# Side-chain changes in a minibinder against a Brachycera longin domain-containing protein

## The starting design

The starting design was a 68-residue minibinder that lay with two helices against a longin domain-containing protein from Brachycera.

Target sequence, possibly a single domain: MALLTMIARVIDGLPLVGTMQDDEQSGRSILDYQNQAKMLFRKLGTHSPARSSIETGPYLFHYLIENDVCYLVMVDKMYSKRLAFNYLEDLAQEFHTSYGRRVNSVTRPYAFIEFDVYIQKAKRQLTDRRRNISNINTQLQDVQRIMVQNIDDVLQRGTVLAAPRGAAQRN

Starting binder: MKRFSELSEEERERAREQALEFFLDNMMRLMALFEFELKQGKPSASLKRFMRKMKQAFQVFMEQLEAV

Modelled complex:
Amino acid sequence: MALLTMIARVIDGLPLVGTMQDDEQSGRSILDYQNQAKMLFRKLGTHSPARSSIETGPYLFHYLIENDVCYLVMVDKMYSKRLAFNYLEDLAQEFHTSYGRRVNSVTRPYAFIEFDVYIQKAKRQLTDRRRNISNINTQLQDVQRIMVQNIDDVLQRGTVLAAPRGAAQRN
Amino acid sequence: MKRFSELSEEERERAREQALEFFLDNMMRLMALFEFELKQGKPSASLKRFMRKMKQAFQVFMEQLEAV
């Protein structure tokens, strides 16, 4: 189940869409994960992989970069990677069709907040696994090659490094 | 050798700036959501949700400031 969905511009990390399903029962813990995601967006660049999975506590962030926009979802660790990335690909296709021409010209955060209507619809379809089974089968091998990174390692390179840890394998 | 339990003044100032950035971002997100929900026609429920979420965001901000 998608617990958090966020969309941001890659070049500067500008948030483009926030979710309306911040349930009041989610409370403070969801804000902490949103803040982690915002820090992650600021570390993205042209060298970042187009698809990645990042472990944060009991959850995974999965993200997809297309057309200089990052689409991020947070799910339970046991949730299907295939379903998660299929969801992100669906969001990316619809968002680009609707807003792709405007992405580079907006300066205000959350300029496309109305896209949350589509996000809520797509989240319900993600919960109904019957609808997405056939699409998952076509992407199975690519998703399984995605390495899982830890959020602390990714964020620990803050002011000093923007690149992922592990270049050179710490010889 | 740094002491991980103590922060320099530069580190404290950076943490305060980060806390402020998070709060301002949360405020802008909640305002955008509130404005959109008003257009959908439930003003009393939309205001109630906005106020609750804003209170939560402010509480996180104050705690982050107090931690440094």

Every structure and binding outcome described here was computed, not measured.

Helix 1 of the binder supplied most of the interface. Its E21 and D25 formed salt bridges with target R42 and K38, while F22 rested on target N35 and M39. Further along, R29 and L33 met the target's G18–M20 segment, and A32, L33 and F36 gathered around target I113. Helix 2 ran past target E24 to L31. Each mutant was made from, and compared with, the best design so far, called the baseline.

## The ends of the helix 1 contact face

With F36I, the binder was predicted to bind the target less readily. The phenylalanine had covered target I113, E114 and V117, whereas isoleucine no longer reached V117. Isoleucine also branches close to the backbone, so its shape may have suited this helical position poorly.

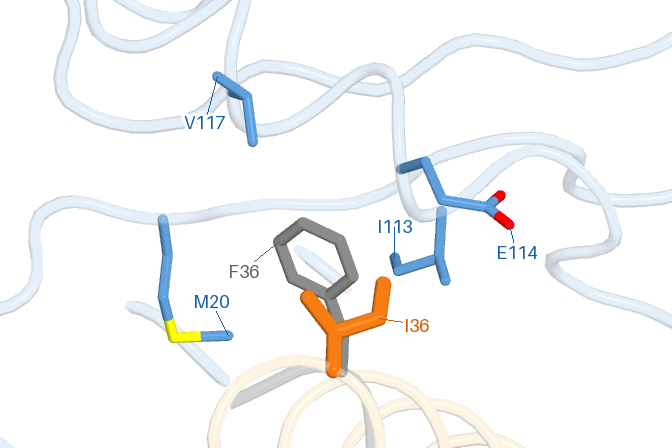
F36I beside target M20, I113, E114 and V117, with the old side chain gray, the new one orange and target residues blue. Here and below, any dashes link polar atoms that lie close in one sampled model; a bond that most other predictions lack is treated as absent in the text.

The predicted affinity of the Q18E, A32R, V60A mutant came out far behind the baseline, and no reliable pose emerged. Binder Q18 had only grazed target M39, but A32 had sat against target I113, and V60 against target R28 and L31. Arginine may have crowded the first of these packing sites and alanine underfilled the second, though the effects could not be separated.

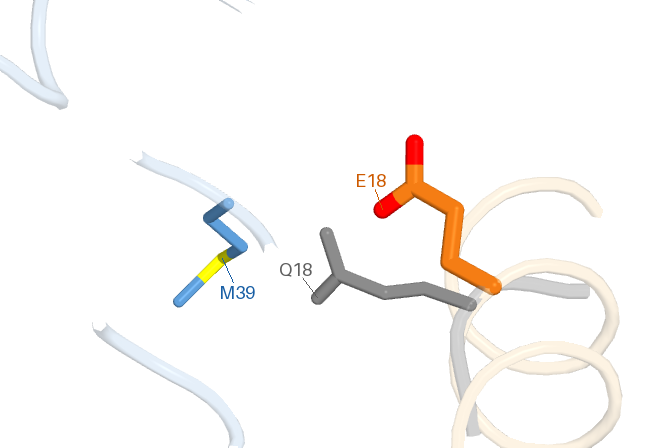
Q18E overlaid on the baseline pose, near target M39.

Q18S with E21K greatly weakened the modelled interaction, again leaving the placement uncertain. Serine shortened a side chain that scarcely met the target, while lysine put a positive charge where glutamate had paired with target R42. Repulsion was the likelier cause, but it was not isolated.

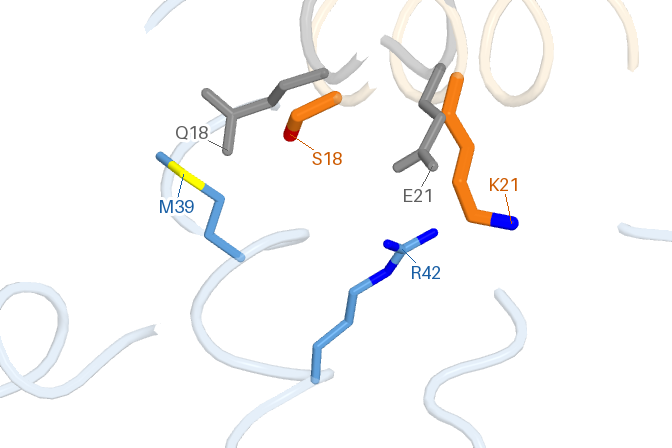
E21K and Q18S overlaid on the baseline pose, near target M39 and R42.

## The L31 helix and the G18–M20 segment

Carrying F23Y, K53A and V60Y, the binder was expected to bind more readily, and this mutant became the baseline. Position 23 made no lasting contact in either form, and position 53 only brushed the target. Y60 gave up the valine's contact with target R28, kept L31, and both packed against and hydrogen-bonded to target D32. Elsewhere, binder M28, L30 and L33 gained contacts with target Y110, M20 and D116, respectively, while binder Q56 drew away from G27. Tyrosine's ring and hydroxyl plausibly suited the mixed surface, although the gain belonged to the three changes together.

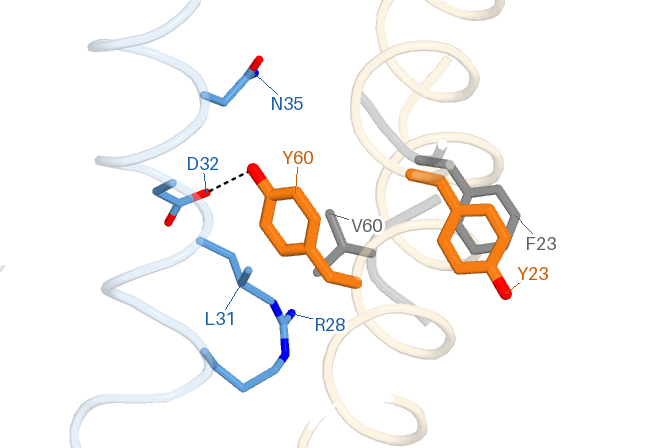
V60Y and F23Y, with target R28, L31, D32 and N35.

In predicted affinity, the F22L, Q56W mutant fell behind. Leucine retained the phenylalanine's contacts with target N35 and K38, and tryptophan lay on target G27 and R28, where glutamine had made little contact. These contacts did not explain the decline.

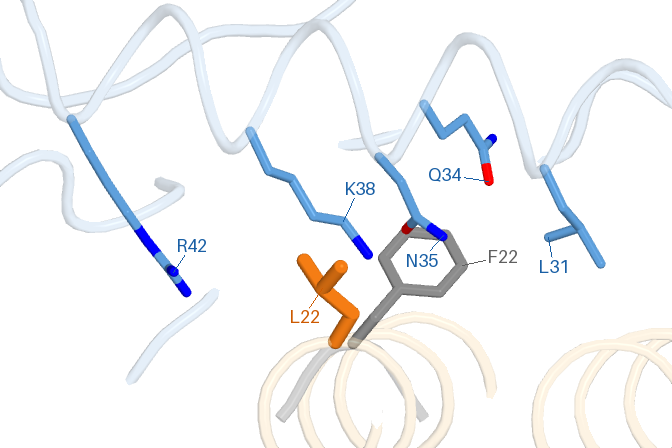
F22L with target L31, Q34, N35, K38 and R42.

R3N together with R29Y weakened the computed interaction. Position 3, in a binder loop, had no steady contact before or after. Binder R29 had packed on target G18 and Y110 and hydrogen-bonded to the T19 backbone. Tyrosine bonded to the G18 backbone instead and spread onto T19, M20 and I113. Meanwhile binder M28 lost target Y110, and L33 lost T19 and M20, suggesting that the ring displaced its neighbors.

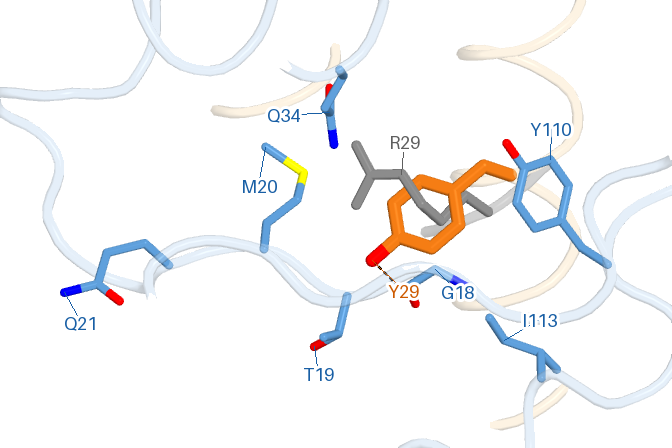
R29Y among target G18, T19, M20, Y110 and I113.

After F22Y, the binder was predicted to bind far less readily, and it could not be placed with confidence. The phenylalanine had lain against target N35 and K38. Since tyrosine adds only a hydroxyl, the site may have lacked room or a bonding partner for that group.

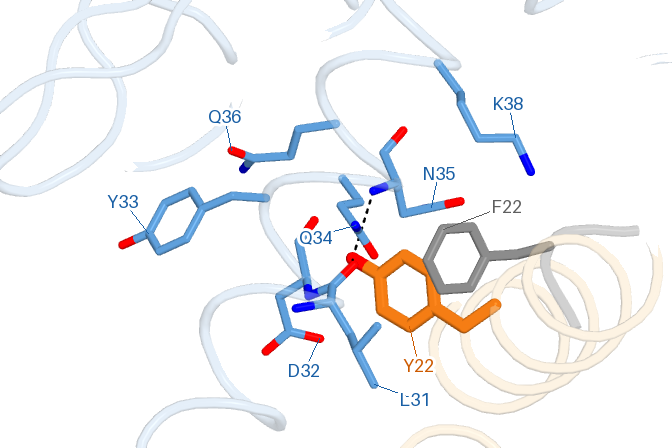
F22Y beside target L31, Q34, N35 and K38.

The modelled affinity of the E21K, L33F, R52I mutant was far below the baseline's, with no dependable pose. The changes removed the binder's salt-bridge partners for target R42 and E24, and put a larger ring where leucine had fitted among target T19, M20, I113 and D116. Any of them could have contributed.

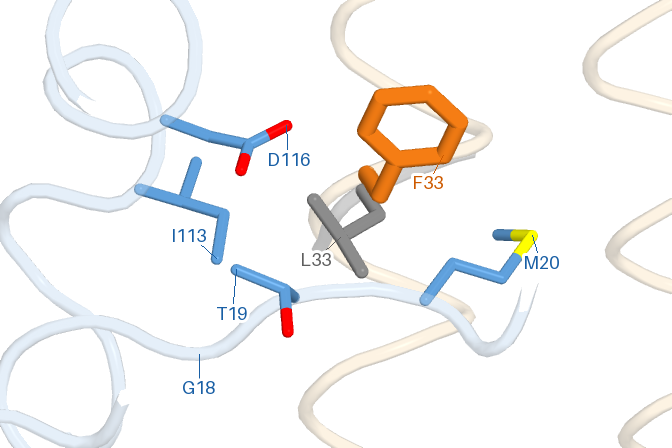
L33F overlaid on the baseline pose, among target G18, T19, M20, I113 and D116.

Y60N greatly weakened the predicted interaction. Asparagine still touched target L31 and hydrogen-bonded to D32, but no longer packed against D32. Binder M28 and L33 also lost target Y110 and T19, respectively. The hydrogen bond alone thus seemed insufficient without the tyrosine's broad nonpolar surface.

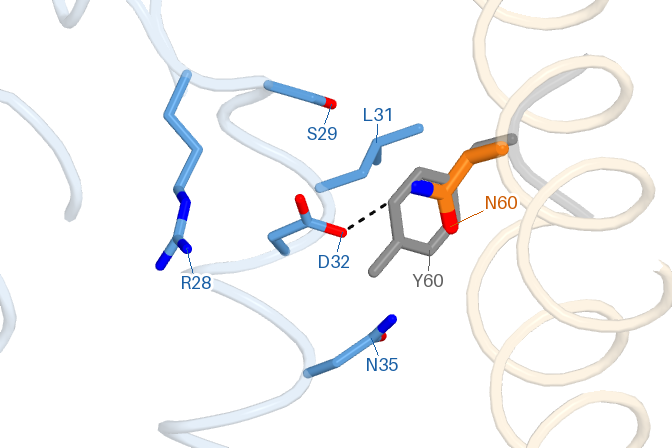
Y60N with target R28, L31, D32 and N35.

## The Y110–V117 surface and the flanking arginines

With R29F and A57L, the binder was expected to bind less readily. Position 57 only skimmed target L31 in either form. Phenylalanine at 29 covered the same target residues as tyrosine had, without a backbone hydrogen bond. Binder M28, L30 and L33 lost target Y110, M20 and T19, respectively, again suggesting crowding by the ring, though A57L may have contributed.

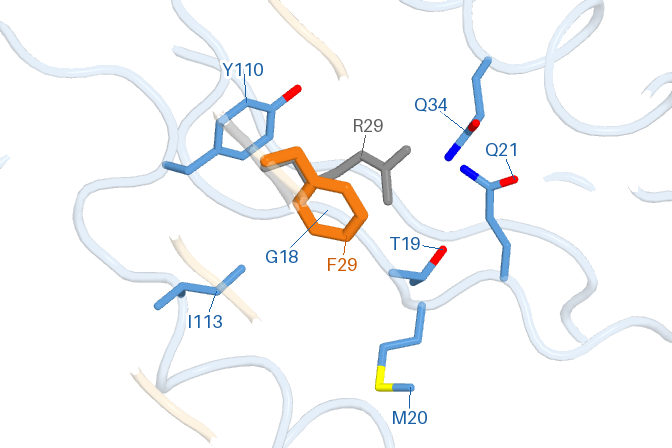
R29F among target G18, T19, M20, Y110 and I113.

The computed affinity of the F36K mutant came out far behind, and its position on the target was unresolved. Although target E114 offered a nearby negative charge, lysine was probably a poor substitute for a ring covering the nonpolar I113 and V117.

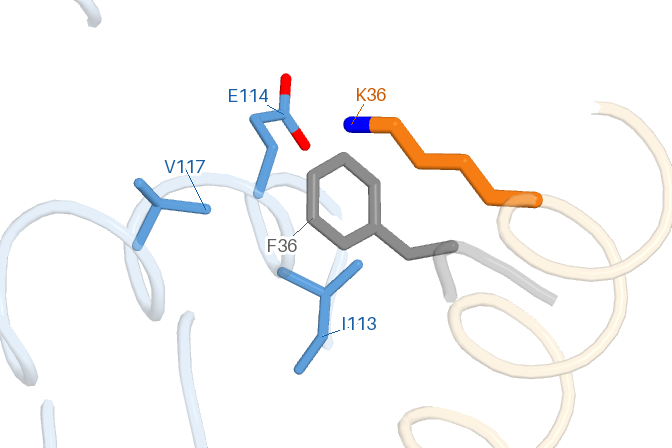
F36K overlaid on the baseline pose, beside target I113, E114 and V117.

E63L left the predicted interaction essentially unchanged and was not kept. The glutamate's salt bridge with target R28 gave way to leucine packing against the same arginine. Either the bridge mattered little or the packing compensated.

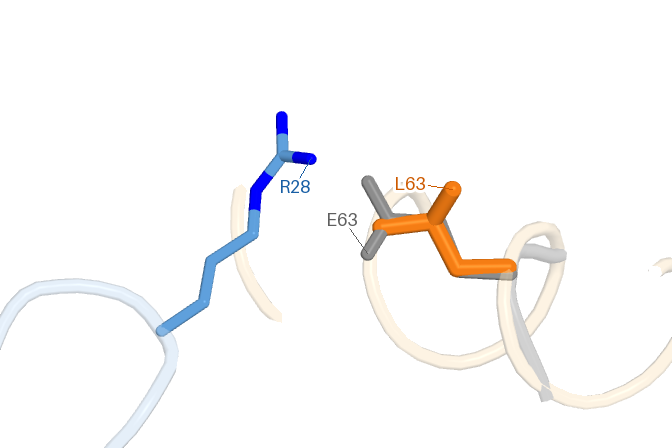
E63L beside target R28.

Bearing E21F, the binder was predicted to bind far less readily. The salt bridge with target R42 disappeared, and phenylalanine found no stable contact in its place. Binder M28 and L33 also lost target Y110 and T19, respectively. This single change suggested that the charge pair helped to seat helix 1.

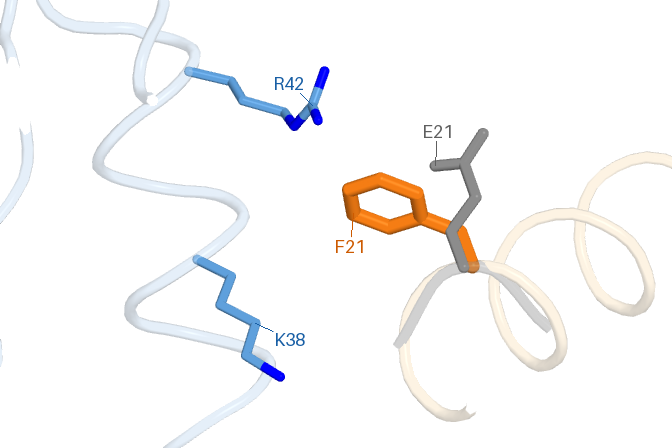
E21F near target K38 and R42.

## The backbone around G18 and the charged rim

The predicted affinity of the L33H mutant came out ahead, making it the baseline. Histidine preserved the leucine's packing on target T19, M20, I113 and D116 and added hydrogen bonds to the G18 and M20 backbone. Its compact, polar ring apparently filled the site while satisfying backbone groups that leucine could not.

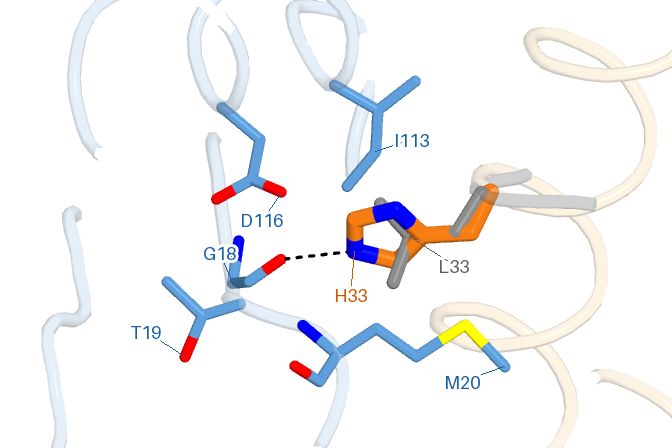
L33H among target G18, T19, M20, I113 and D116.

M1N with R29L strengthened the modelled interaction, and both were carried forward. The binder's first residue made no persistent contact in either form. L29 kept the packing on target G18 and Y110 but gave up the arginine's hydrogen bonds to Q34 and the T19 backbone. Binder H33 lost its packing on T19, while binder R52 gained a salt bridge and a backbone hydrogen bond with target D22. Leucine may have fitted beside H33 without the crowding inferred for the aromatic rings, although it was never tested alone.

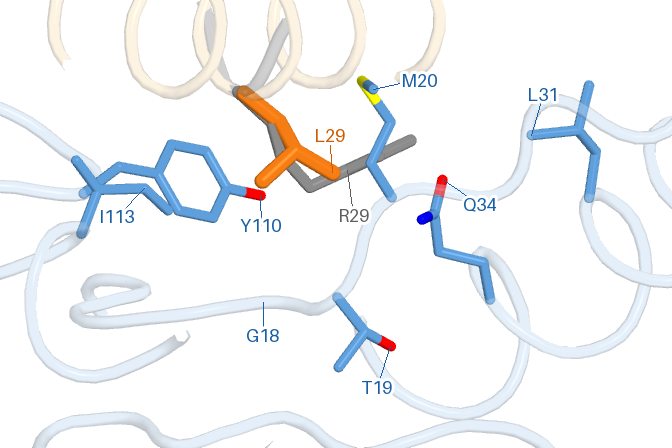
R29L with target G18, T19, M20, Q34 and Y110.

With E21D and F36L, the binder was expected to bind about as before, and the baseline stood. Aspartate maintained the bridge to target R42, and leucine held target I113 and E114 but not V117. Binder K39 paired with target E114, R49 bonded to the target M20 backbone, and H33 regained T19, while R52 lost its bridge to D22. These gains may have offset the losses. Since isoleucine had also missed V117, that contact alone did not decide the outcome.

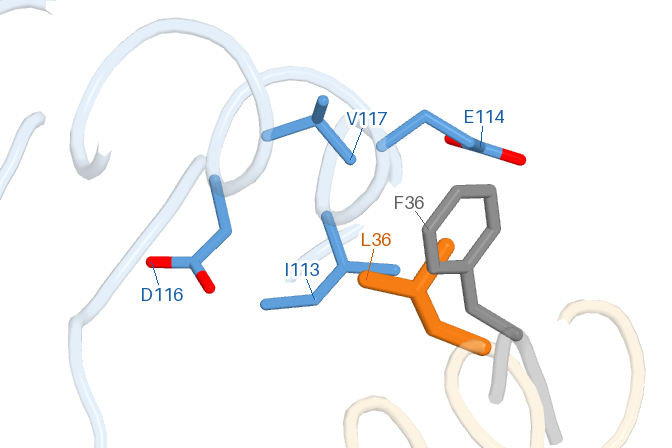
F36L beside target I113, E114, D116 and V117.

The computed affinity of the mutant carrying only E21D came out about even, and it was not adopted. The shorter acid still reached target R42, implying that charge mattered more than length.

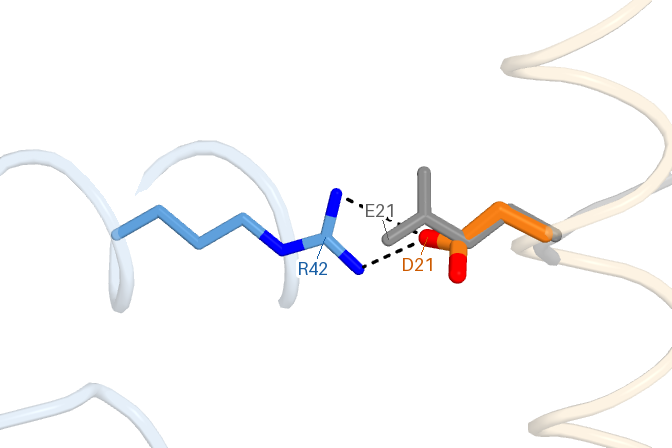
E21D opposite target R42.

E21D combined with Q64E left the predicted interaction much as it was, so the baseline remained. The bridge to target R42 persisted. Binder position 64, previously without a steady contact, formed a salt bridge with target R28 but came close to the like-charged D32. Attraction and repulsion may have cancelled.

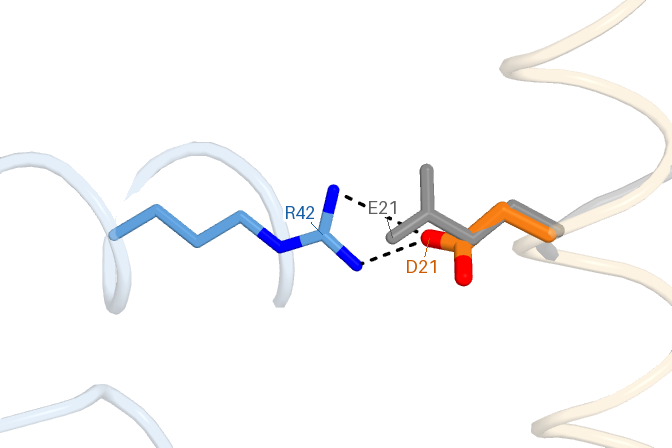
E21D, from the mutant also carrying Q64E, with target R42.

## The interface as a whole

The best design carried M1N, F23Y, R29L, L33H, K53A and V60Y. It was predicted to bind far better than the starting design, with a confidently modelled interface.

Final binder: NKRFSELSEEERERAREQALEFYLDNMMLLMAHFEFELKQGKPSASLKRFMRAMKQAFQYFMEQLEAV

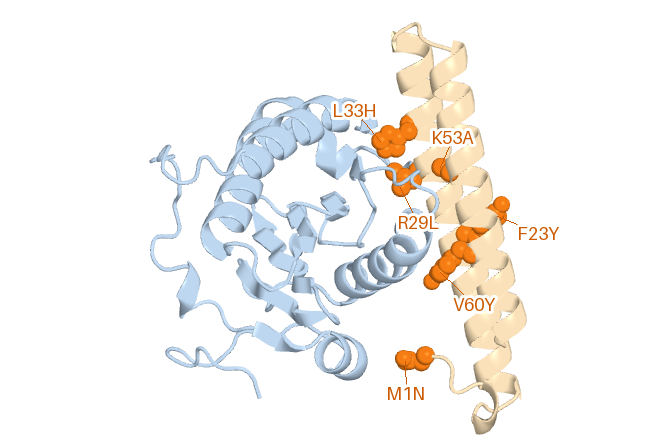
The final complex, with the target pale blue, the binder pale orange and side chains that differ from the start as orange spheres.

The predictions favored an acid of either length at binder position 21, facing target R42, and phenylalanine at 22, against target N35 and K38. In the middle of helix 1, they favored histidine at 33, which combined packing with hydrogen bonding to the target backbone, and leucine beside it at 29. Position 36 called for a nonpolar side chain over target I113, with phenylalanine preferred and leucine apparently tolerated. On helix 2, tyrosine at 60 suited target L31 and D32, while positions 63 and 64 offered no evident gain. Binder D25, paired with target K38 and Y110, remained in the interface but was never varied.

The predictions argued against losing the acid at 21, adding a hydroxyl at 22, placing lysine or isoleucine at 36, and shrinking 60 to asparagine. Less directly, they disfavored aromatic rings at 29, where added contacts came with losses for neighboring binder residues.